The target is a bacterial threonine ammonia-lyase, possibly only one domain of it: MELFISEIIHAKNRIRNHIIETPLVFSDSMYDQLSSNVYFKLENLQKTGSFKARGALSKISTLNNQDKSKGVITASSGNHAQAVSYAASIFGTSALVVVPENTVQAKISGIQKFGGEIVQYGVTYDEAEEYAVQLAKDTGRTFIHAFDDAVTMAGQGTIGLEAMLEKPNFDVILVPVGGGGF

The starting design is a 73-residue minibinder: MEDFKKEIEGVPVVFDFPNLSEEKKEELYEKIEKLAKKEGIVETPIPLARQFKPKDEEEFKELLDIIDDFLKR

The predicted pose of the binder on its target:
């Protein structure tokens, strides 16, 4: 999947008031170890505690009023679920979050903190996801994928844009993904 | 390197290799791309930089191991 930098810049413009431009912090210890300049982009300080907020905000900010009136839905018990719940609250829509039946209360409470509505279904994540997809069809809610969506990826690409603007000569950025996906 | 993996859990990591030639950098990128061809890596069109997005935490740690091994040689 290819993204143009213009799509990342547009995503930045849609989300910039709802995210923290997190610090890029040099690591002296890693320099000593690897003889390379290593920086941490502190997305642990981001809204919801992870970079997933950027992707969810990017995607949900593009929904028209009709889709927003129907709401969004996702299957996740982690960072993506919290990010979707937060972004839904920001852009005036509802988030339905499907989690496995055995999801611990701490994760459920974390999602509810950002306004997500919980549905518990299935023993495995795959069962919860299948149910969420069917429920999206039945209710007209927009399914928000944790990955493999160009608009979500453009939002997450703003990490790289910020890094490049602050440190224009860096060579590589590794962006972790929070669980799920292939 | 194990302490490094713990410190970066869930946090994007930016590298700048001032002591590598462009030839060596391309060699490193090829090793990383070979691992990443499976899934979860998306090339973002950000000039002058390569972005690798592993599919999960395990692949993220494997990419770090590739970088570490390459720099030690």
């Amino acid at each position: 999947m290819e993204l143009f930098i213009s799509e990342i810049i547009h995503a930045k413009n849609r989300i910039r008031n709802h995210i923290i431009e997190t610090p890029l912090v040099f690591s002296d210890s890693m320099y000593d170890q690897l003889s390379s300049n290593v920086y941490f982009k502190l997305e642990n300080l981001q809204k919801t505690g992870s970079f997933k907020a950027r992707g969810a905000l990017s995607k949900i900010s593009t929904l028209n009023n009709q889709d927003k009136s129907k709401g969004v839905i996702t299957a996740s018990s982690g960072n993506h679920a919290q990010a979707v719940s937060y972004a839904a609250s920001i852009f005036g829509t509802s988030a339905l979050v499907v989690v496995p039946e055995n999801t611990v209360q701490a994760k459920i409470s974390g999602i509810q903190k950002f306004g997500g509505e919980i549905v518990q279904y299935g023993v495995t994540y795959d069962e919860a996801e299948e149910y969420a997809v069917q429920l999206a069809k039945d209710t007209g809610r927009t399914f928000i994928h944790a990955f493999d969506d160009a608009v979500t990826m453009a939002g997450q690409g703003t990490i790289g844009l910020e890094a490049m603007l602050e440190k224009p000569n860096f060579d590589v950025i590794l962006v972790p993904v929070g669980g799920g996906g292939f | 390197m194990e302490d490094f993996k713990k410190e970066i859990e869930g946090v994007p990591v930016v590298f700048d290799f001032p002591n590598l030639s462009e030839e060596k950098k391309e060699e490193l990128y090829e090793k990383i791309e070979k691992l990443a061809k499976k899934e979860g890596i998306v090339e973002t069109p950000i000039p002058l930089a390569r972005q690798f997005k592993p599919k999960d935490e395990e692949e993220f740690k494997e990419l770090l191991d590739i970088i570490d091994d390459f720099l030690k040689r």

It mixes helices and strands, and the modelling cannot say reliably how it sits on the target. Every structure and binding outcome here is a computational prediction, not a measurement.

## Mutant 1

The binder with D16V/R50W/Q51K is predicted to underperform the running best, here the starting design. The edits put hydrophobic side chains on its first and third strands and shift a positive charge along by one position. Neither version docks convincingly, so contacts cannot explain the decline.

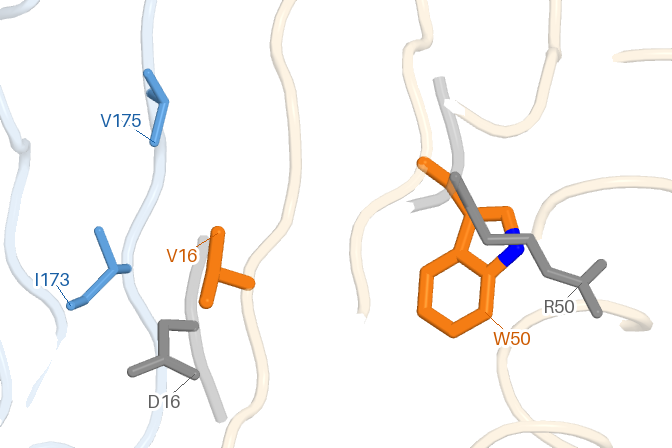
D16V and R50W near target I173 and V175, with the old binder laid onto the new pose; old side chains are gray, new ones orange and target residues blue. Throughout, dashed lines are the polar contacts of just the one model drawn; the text counts only contacts that most of the models share.

## Mutant 2

Here's what V11I/V13T/E43Y/K53F does to this binder: it raises predicted affinity, and all four edits carry forward. A defined pose emerges. Loop residue F53 nestles among target L3, M153, Q156, G157, V175 and V177, a largely nonpolar patch that plausibly suits an aromatic ring better than lysine.

Binder I11 and T13 both lie against target F40. Backbone hydrogen bonds join T13 to target L174, and Y43, on the second strand, to target M1 and L3. Y43 also rests on target E2, which the former glutamate might have repelled. No single edit can be given the credit.

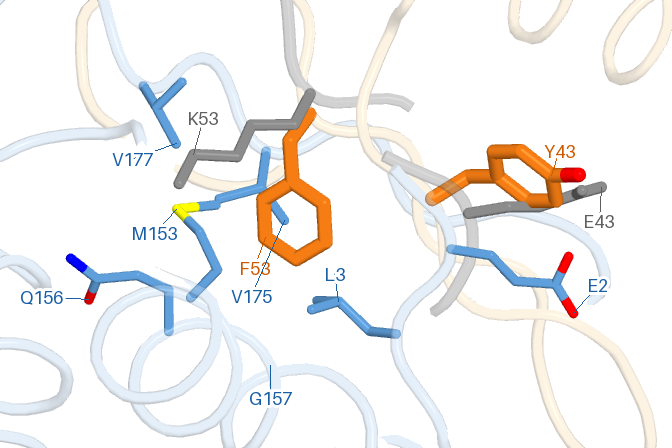
K53F and E43Y with target E2, L3, M153, Q156, G157, V175 and V177.

## Mutant 3

Of the two, the running best and the K55R/F60L mutant, the better predicted binder is the mutant, so both edits stay. Loop residue 55 still leans on target F147 but loses a backbone hydrogen bond to target G178. On the third helix, the smaller L60 only grazes target L174, where phenylalanine packed. These mostly reduced contacts do not explain the gain.

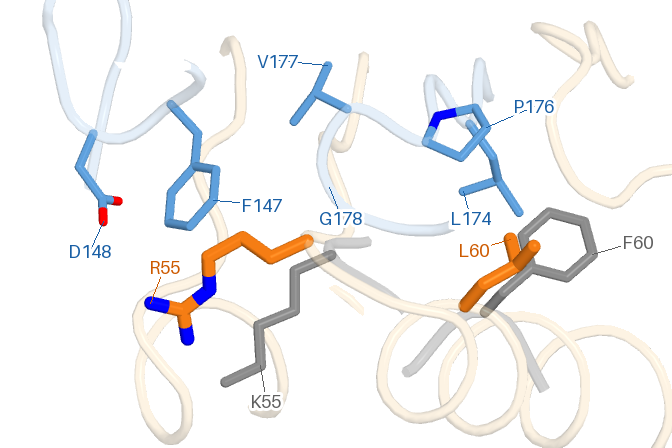
K55R and F60L beside target F147, L174, P176 and G178.

## Mutant 4

In the modelled complex, P45E is an affinity-reducing change. The second-strand proline rests against target E2, and glutamate puts a negative charge beside that acidic residue. Repulsion is the likely cost, apparently outweighing a new hydrogen bond from binder T44 to the backbone of target L3. Proline stays.

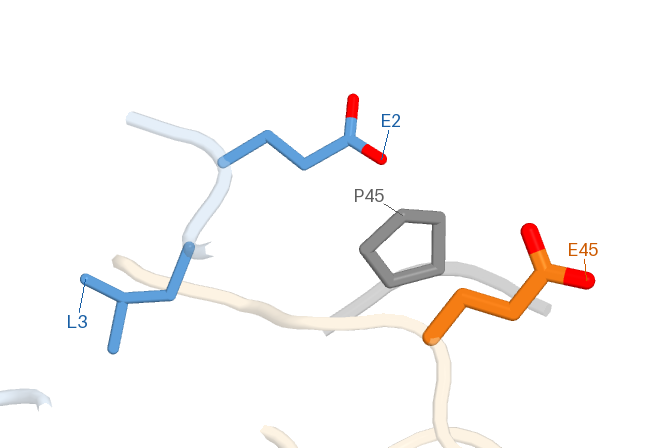
P45E next to target E2 and L3.

## Mutant 5

The binder with V14L/D16E/D68Y is predicted to outbind the running best and takes its place. On the first strand, L14 keeps valine's contacts with target L24, F170 and I173 and extends its packing to target Y39 and K41. E16 sheds aspartate's close approach to the like-charged target D171 and adds a hydrogen bond to target N169. On the third helix, Y68 reaches target L34, whereas D68 had no stable partner. Any of the three could contribute.

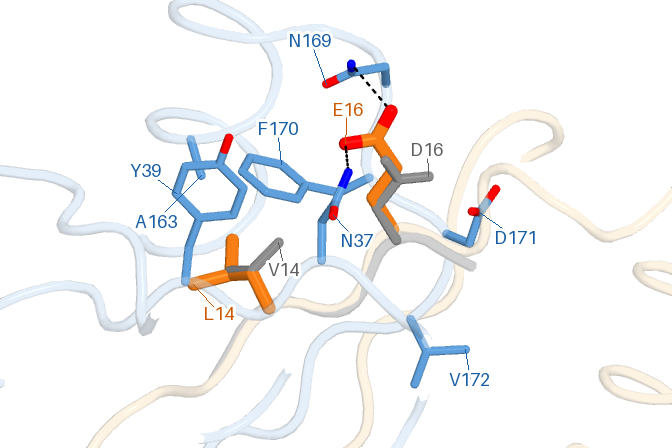
V14L and D16E among target N37, Y39, N169, F170 and D171.

## Mutant 6

T13M/I41V lowers this binder's predicted affinity and is dropped. M13 keeps threonine's packing on target F40 and its backbone bond to target L174, while loop residue 41 only brushes target M1 either way. The cost may be indirect, since binder F4 leaves target L34 and binder P12 leaves target F51.

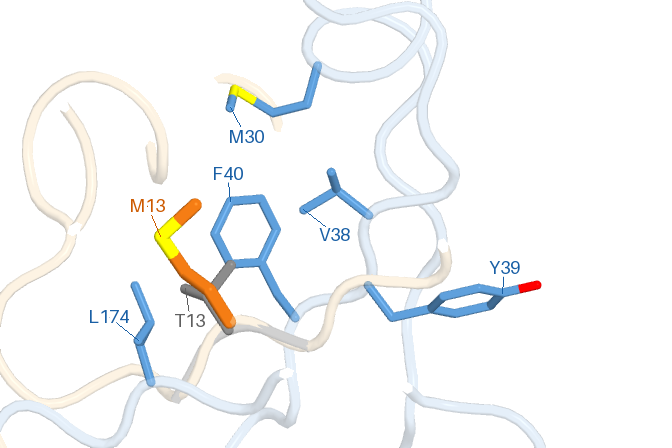
T13M with target M30, V38, Y39, F40 and L174.

## Mutant 7

Between the running best and R50L, the better predicted binder is the running best. Either side chain allows this third-strand position its backbone hydrogen bonds to target D171 and I173. Leucine does remove a positive charge near the acidic target D171, but no salt bridge is modelled there, and contacts elsewhere shift both ways. The cause is unclear.

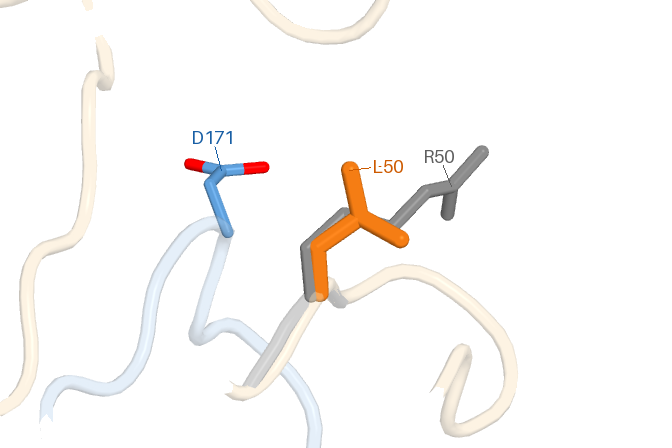
R50L beside target D171.

## Mutant 8

K5A is computed to be an affinity-enhancing change and is kept. Neither lysine nor alanine at this first-helix position holds a contact with the target. Nearby, binder M1 and F4 pick up target Y31, and F4 leaves target L34. The helix may settle differently, though the contacts give no direct explanation.

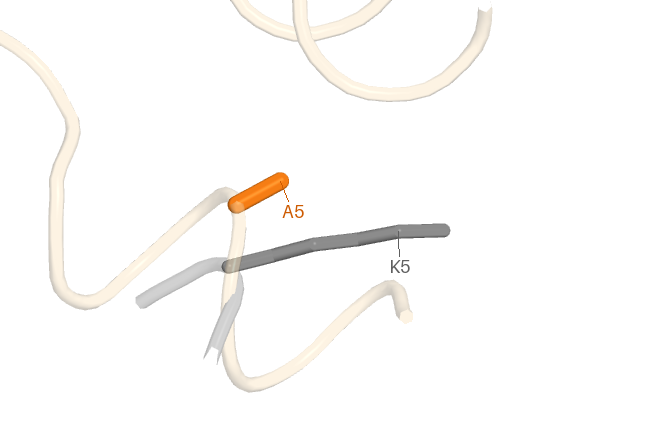
K5A, with no target residue close enough to draw.

## Mutant 9

The binder with F52W/L60Q falls far short of the running best in predicted binding and has no reliable placement. Binder F52 lies on target V172 and L174 while its backbone pairs with target I173 and V175, and binder L60 also covers target L174. A bulkier ring may disrupt the pairing, or polar glutamine may suit this greasy surface poorly. Both edits are discarded.

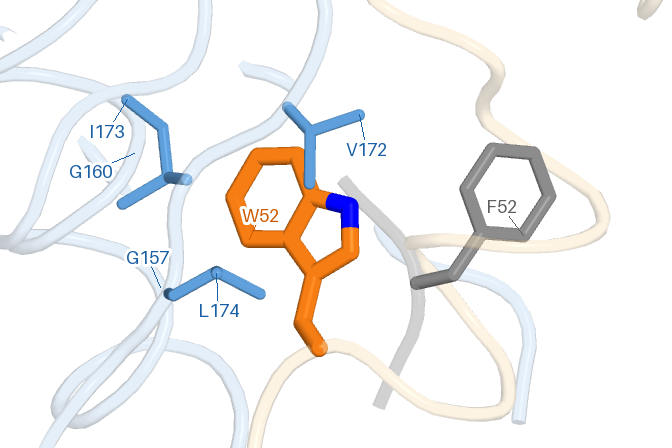
F52W near target G157, G160, V172, I173 and L174.

## Mutant 10

Here's what L14K does: it sharply lowers predicted affinity, and the binder stops docking convincingly. Leucine sits among target L24, Y39, F170 and I173. As the only edit, this one isolates position 14, and the likely penalty is burying a charge among hydrophobic and aromatic side chains. Leucine stays.

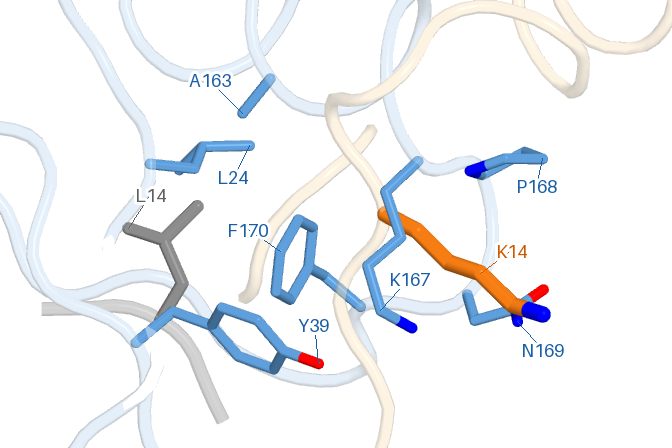
L14K laid onto the earlier design's pose, near target L24, Y39, K167 and F170.

## Mutant 11

Of the running best and L14A/P18Y/L48F/F52T, the better predicted binder is by far the running best. The mutant's pose is uncertain. A14 and T52 strip nonpolar bulk from two well-packed strand positions, while Y18 and F48 add aromatic rings at loop sites that only skim the target. Lost packing is a plausible cause, but the four effects cannot be separated.

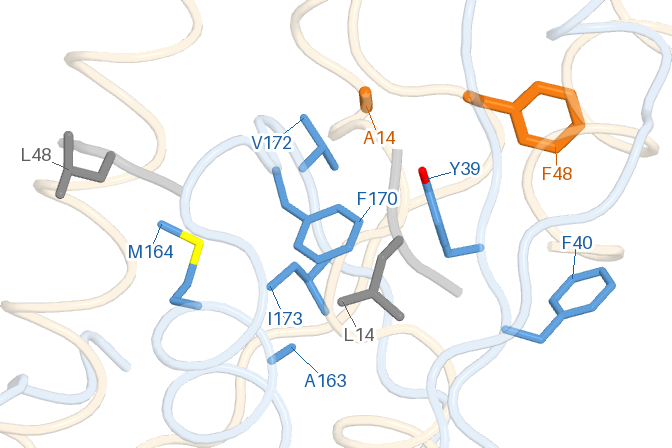
L14A and L48F laid onto the earlier design's pose, with target Y39, M164, F170 and I173.

## Mutant 12

For the modelled complex, N19Q/F53L is a strongly affinity-reducing change, leaving no dependable pose, and is rejected. Binder N19 hardly reaches target S35, whereas F53 fills the patch around target L3, M153 and V175. Losing the broad, flat ring seems the likelier cause, even with a hydrophobic replacement, though F53L is not tested alone.

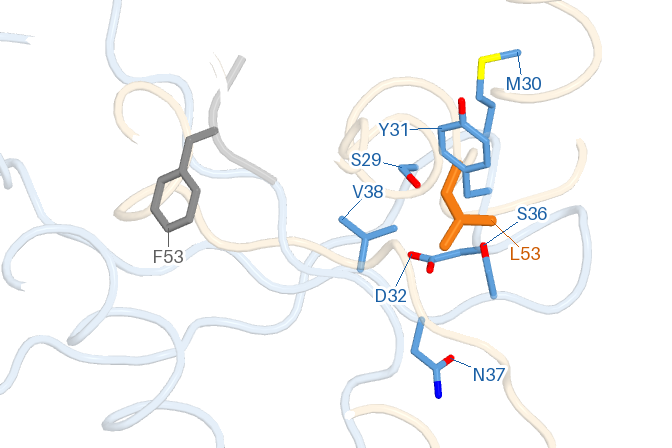
F53L laid onto the earlier design's pose, with target M30, Y31, S36 and V38 among the residues drawn.

## Mutant 13

The binder with L48P is predicted to outbind the running best by a wide margin and replaces it. In the loop between the second and third strands, leucine only skims target M164, F170 and D171, while proline sits against target M164. Binder I46 also gains target L161, and binder L60 gains target P176, although a few other contacts lapse. Proline restricts the backbone, so it may hold this loop in a shape that fits the target.

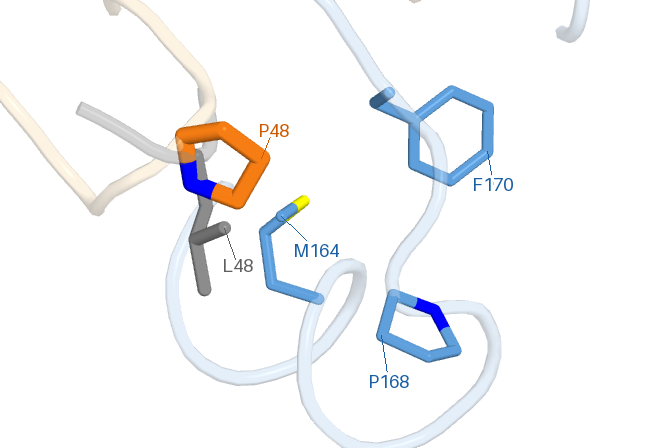
L48P with target M164, P168 and F170.

## Mutant 14

P47Q lowers this binder's expected affinity and is not kept. Glutamine packs against target I5, which the loop proline only grazes. However, binder T44 loses its hydrogen bond to target L3 and its contact with target I8, and binder Y29 loses its bond to the backbone of target D171. A more flexible loop may cost more than the added contact returns.

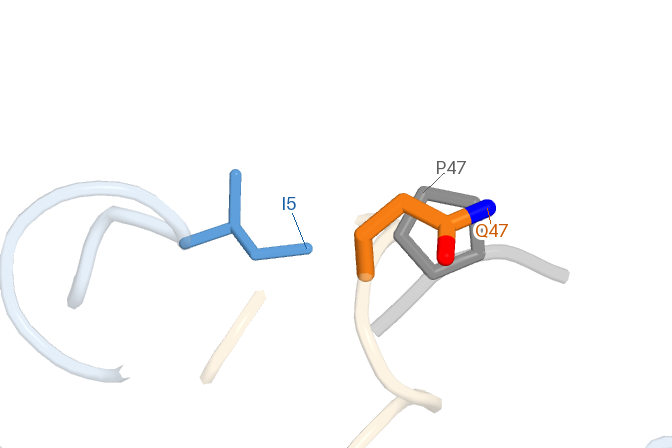
P47Q beside target I5.

## Mutant 15

Between the running best and L14Y/E16K/I46L/L71H, the predictions favor the running best by a long way. Y14 adds contacts with target K41 and A163 and a hydrogen bond to the backbone of target I159, while H71 bonds to target S36. Against that, K16 forfeits glutamate's salt bridge to target K167, and L46 trades target I8 and L161 for target I5. The charge reversal, the altered packing or crowding by tyrosine could each outweigh the new bonds.

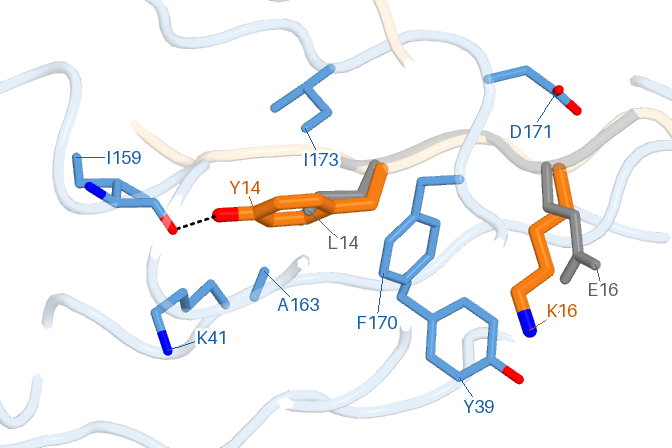
L14Y and E16K among target Y39, K41, I159, A163, F170 and I173.

## Mutant 16

P18V/Y29K/Q51V is predicted to be a severely affinity-reducing change, with no settled pose, and is dropped. In the running best, Y29 on the second helix hydrogen-bonds to target D171, and Q51 on the third strand bonds to the backbone of target G157 and G160. Valine's side chain cannot make such bonds, and lysine lacks tyrosine's ring for packing on target V172. The edits also remove the proline resting on target N37, so the blame may be shared.

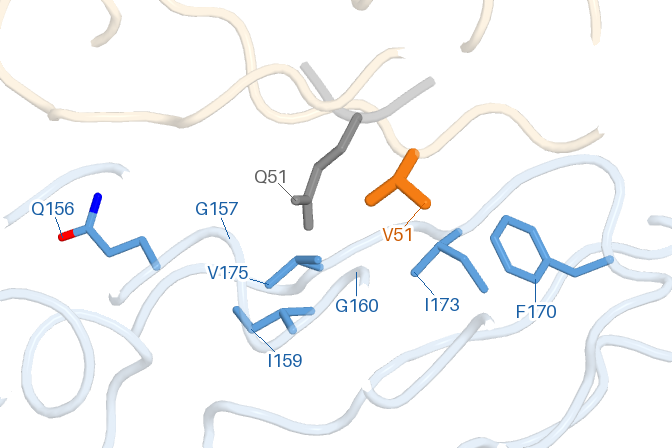
Q51V with target G157, G160, I173 and V175.

## Mutant 17

The binder with V42T roughly matches the running best in predicted binding, so valine stays. Threonine is similar in size and branching, which may be why this loop position keeps its contacts with target M1 and M153. It also touches target L3, while binder T44 loses its hydrogen bond to that residue, perhaps an even trade.

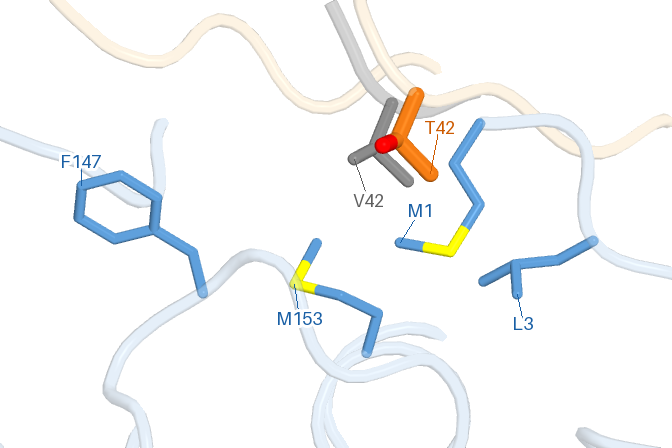
V42T near target M1, L3, F147 and M153.

## Mutant 18

Here's what G10V/Y43I/T44M/R55F does: it lowers computed affinity, leaving the running best unchanged. V10 gains packing on target P176, F55 adds a backbone bond to target G178, and M44 reaches target M153 and G157. But I43 loses all of tyrosine's hold on target M1, E2 and L3, and M44 lacks threonine's hydrogen bond to target L3. Loosening the second strand from the target's N-terminus probably outweighs the gains.

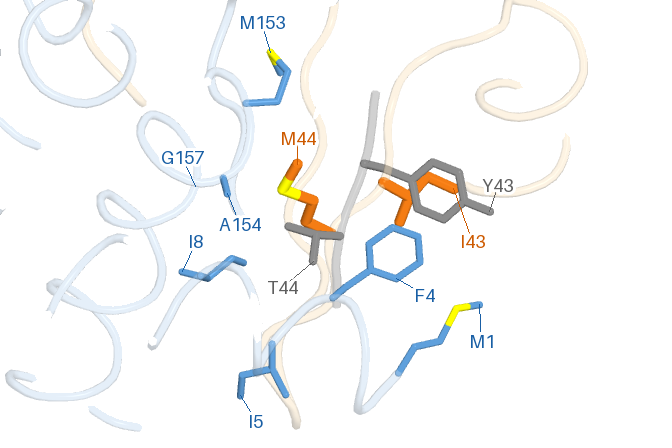
T44M and Y43I with target M1, I5, I8, M153 and G157.

## The best design and what the target wants

The best design overall is mutant 13: MEDFAKEIEGIPTLFEFPNLSEEKKEELYEKIEKLAKKEGIVYTPIPPARQFFPRDEEELKELLDIIYDFLKR

It carries K5A/V11I/V13T/V14L/D16E/E43Y/L48P/K53F/K55R/F60L/D68Y. Its interface is modelled with confidence, and it is predicted to bind far better than the starting design.

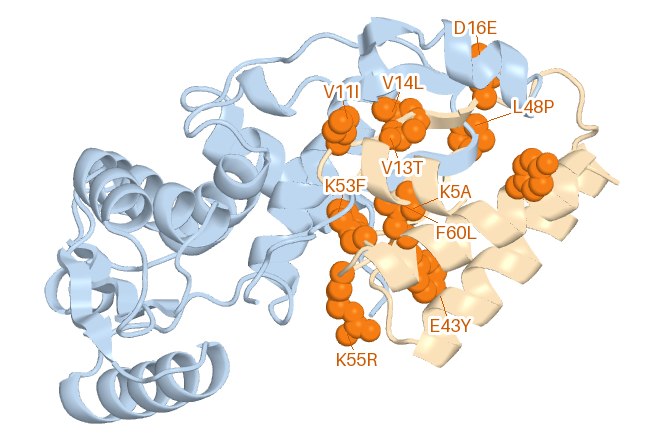
The final complex, with the target pale blue, the binder pale orange and side chains that differ from the start as orange spheres.

The predictions favor a binder that pairs its backbone with the target's in three main places: the first strand and adjoining loop with target N37 to K41, the second strand with target M1 and L3, and the third with target D171 to V175.

Hydrophobic side chains of the right size fill in around those bonds. The favored set is leucine at binder position 14, against target L24, Y39, F170 and I173; phenylalanine at 52, over target V172 and L174; and phenylalanine at 53, by target M153 and V175. Binder I46 and L60 extend that nonpolar cover. Single edits support prolines at binder positions 45, 47 and 48, alanine at 5 and arginine at 50. Grouped edits suggest, less firmly, keeping the polar links: E16 to target K167, Y29 to target D171, Y43 and T44 to the target's N-terminus, and Q51 to the backbone of target G157 and G160.

The predictions disfavor lysine at binder position 14, an acid at 45 beside target E2, and combinations that resize F52 or F53. They also tend to disfavor extra contacts that come at the expense of established hydrogen bonds or the salt bridge to target K167.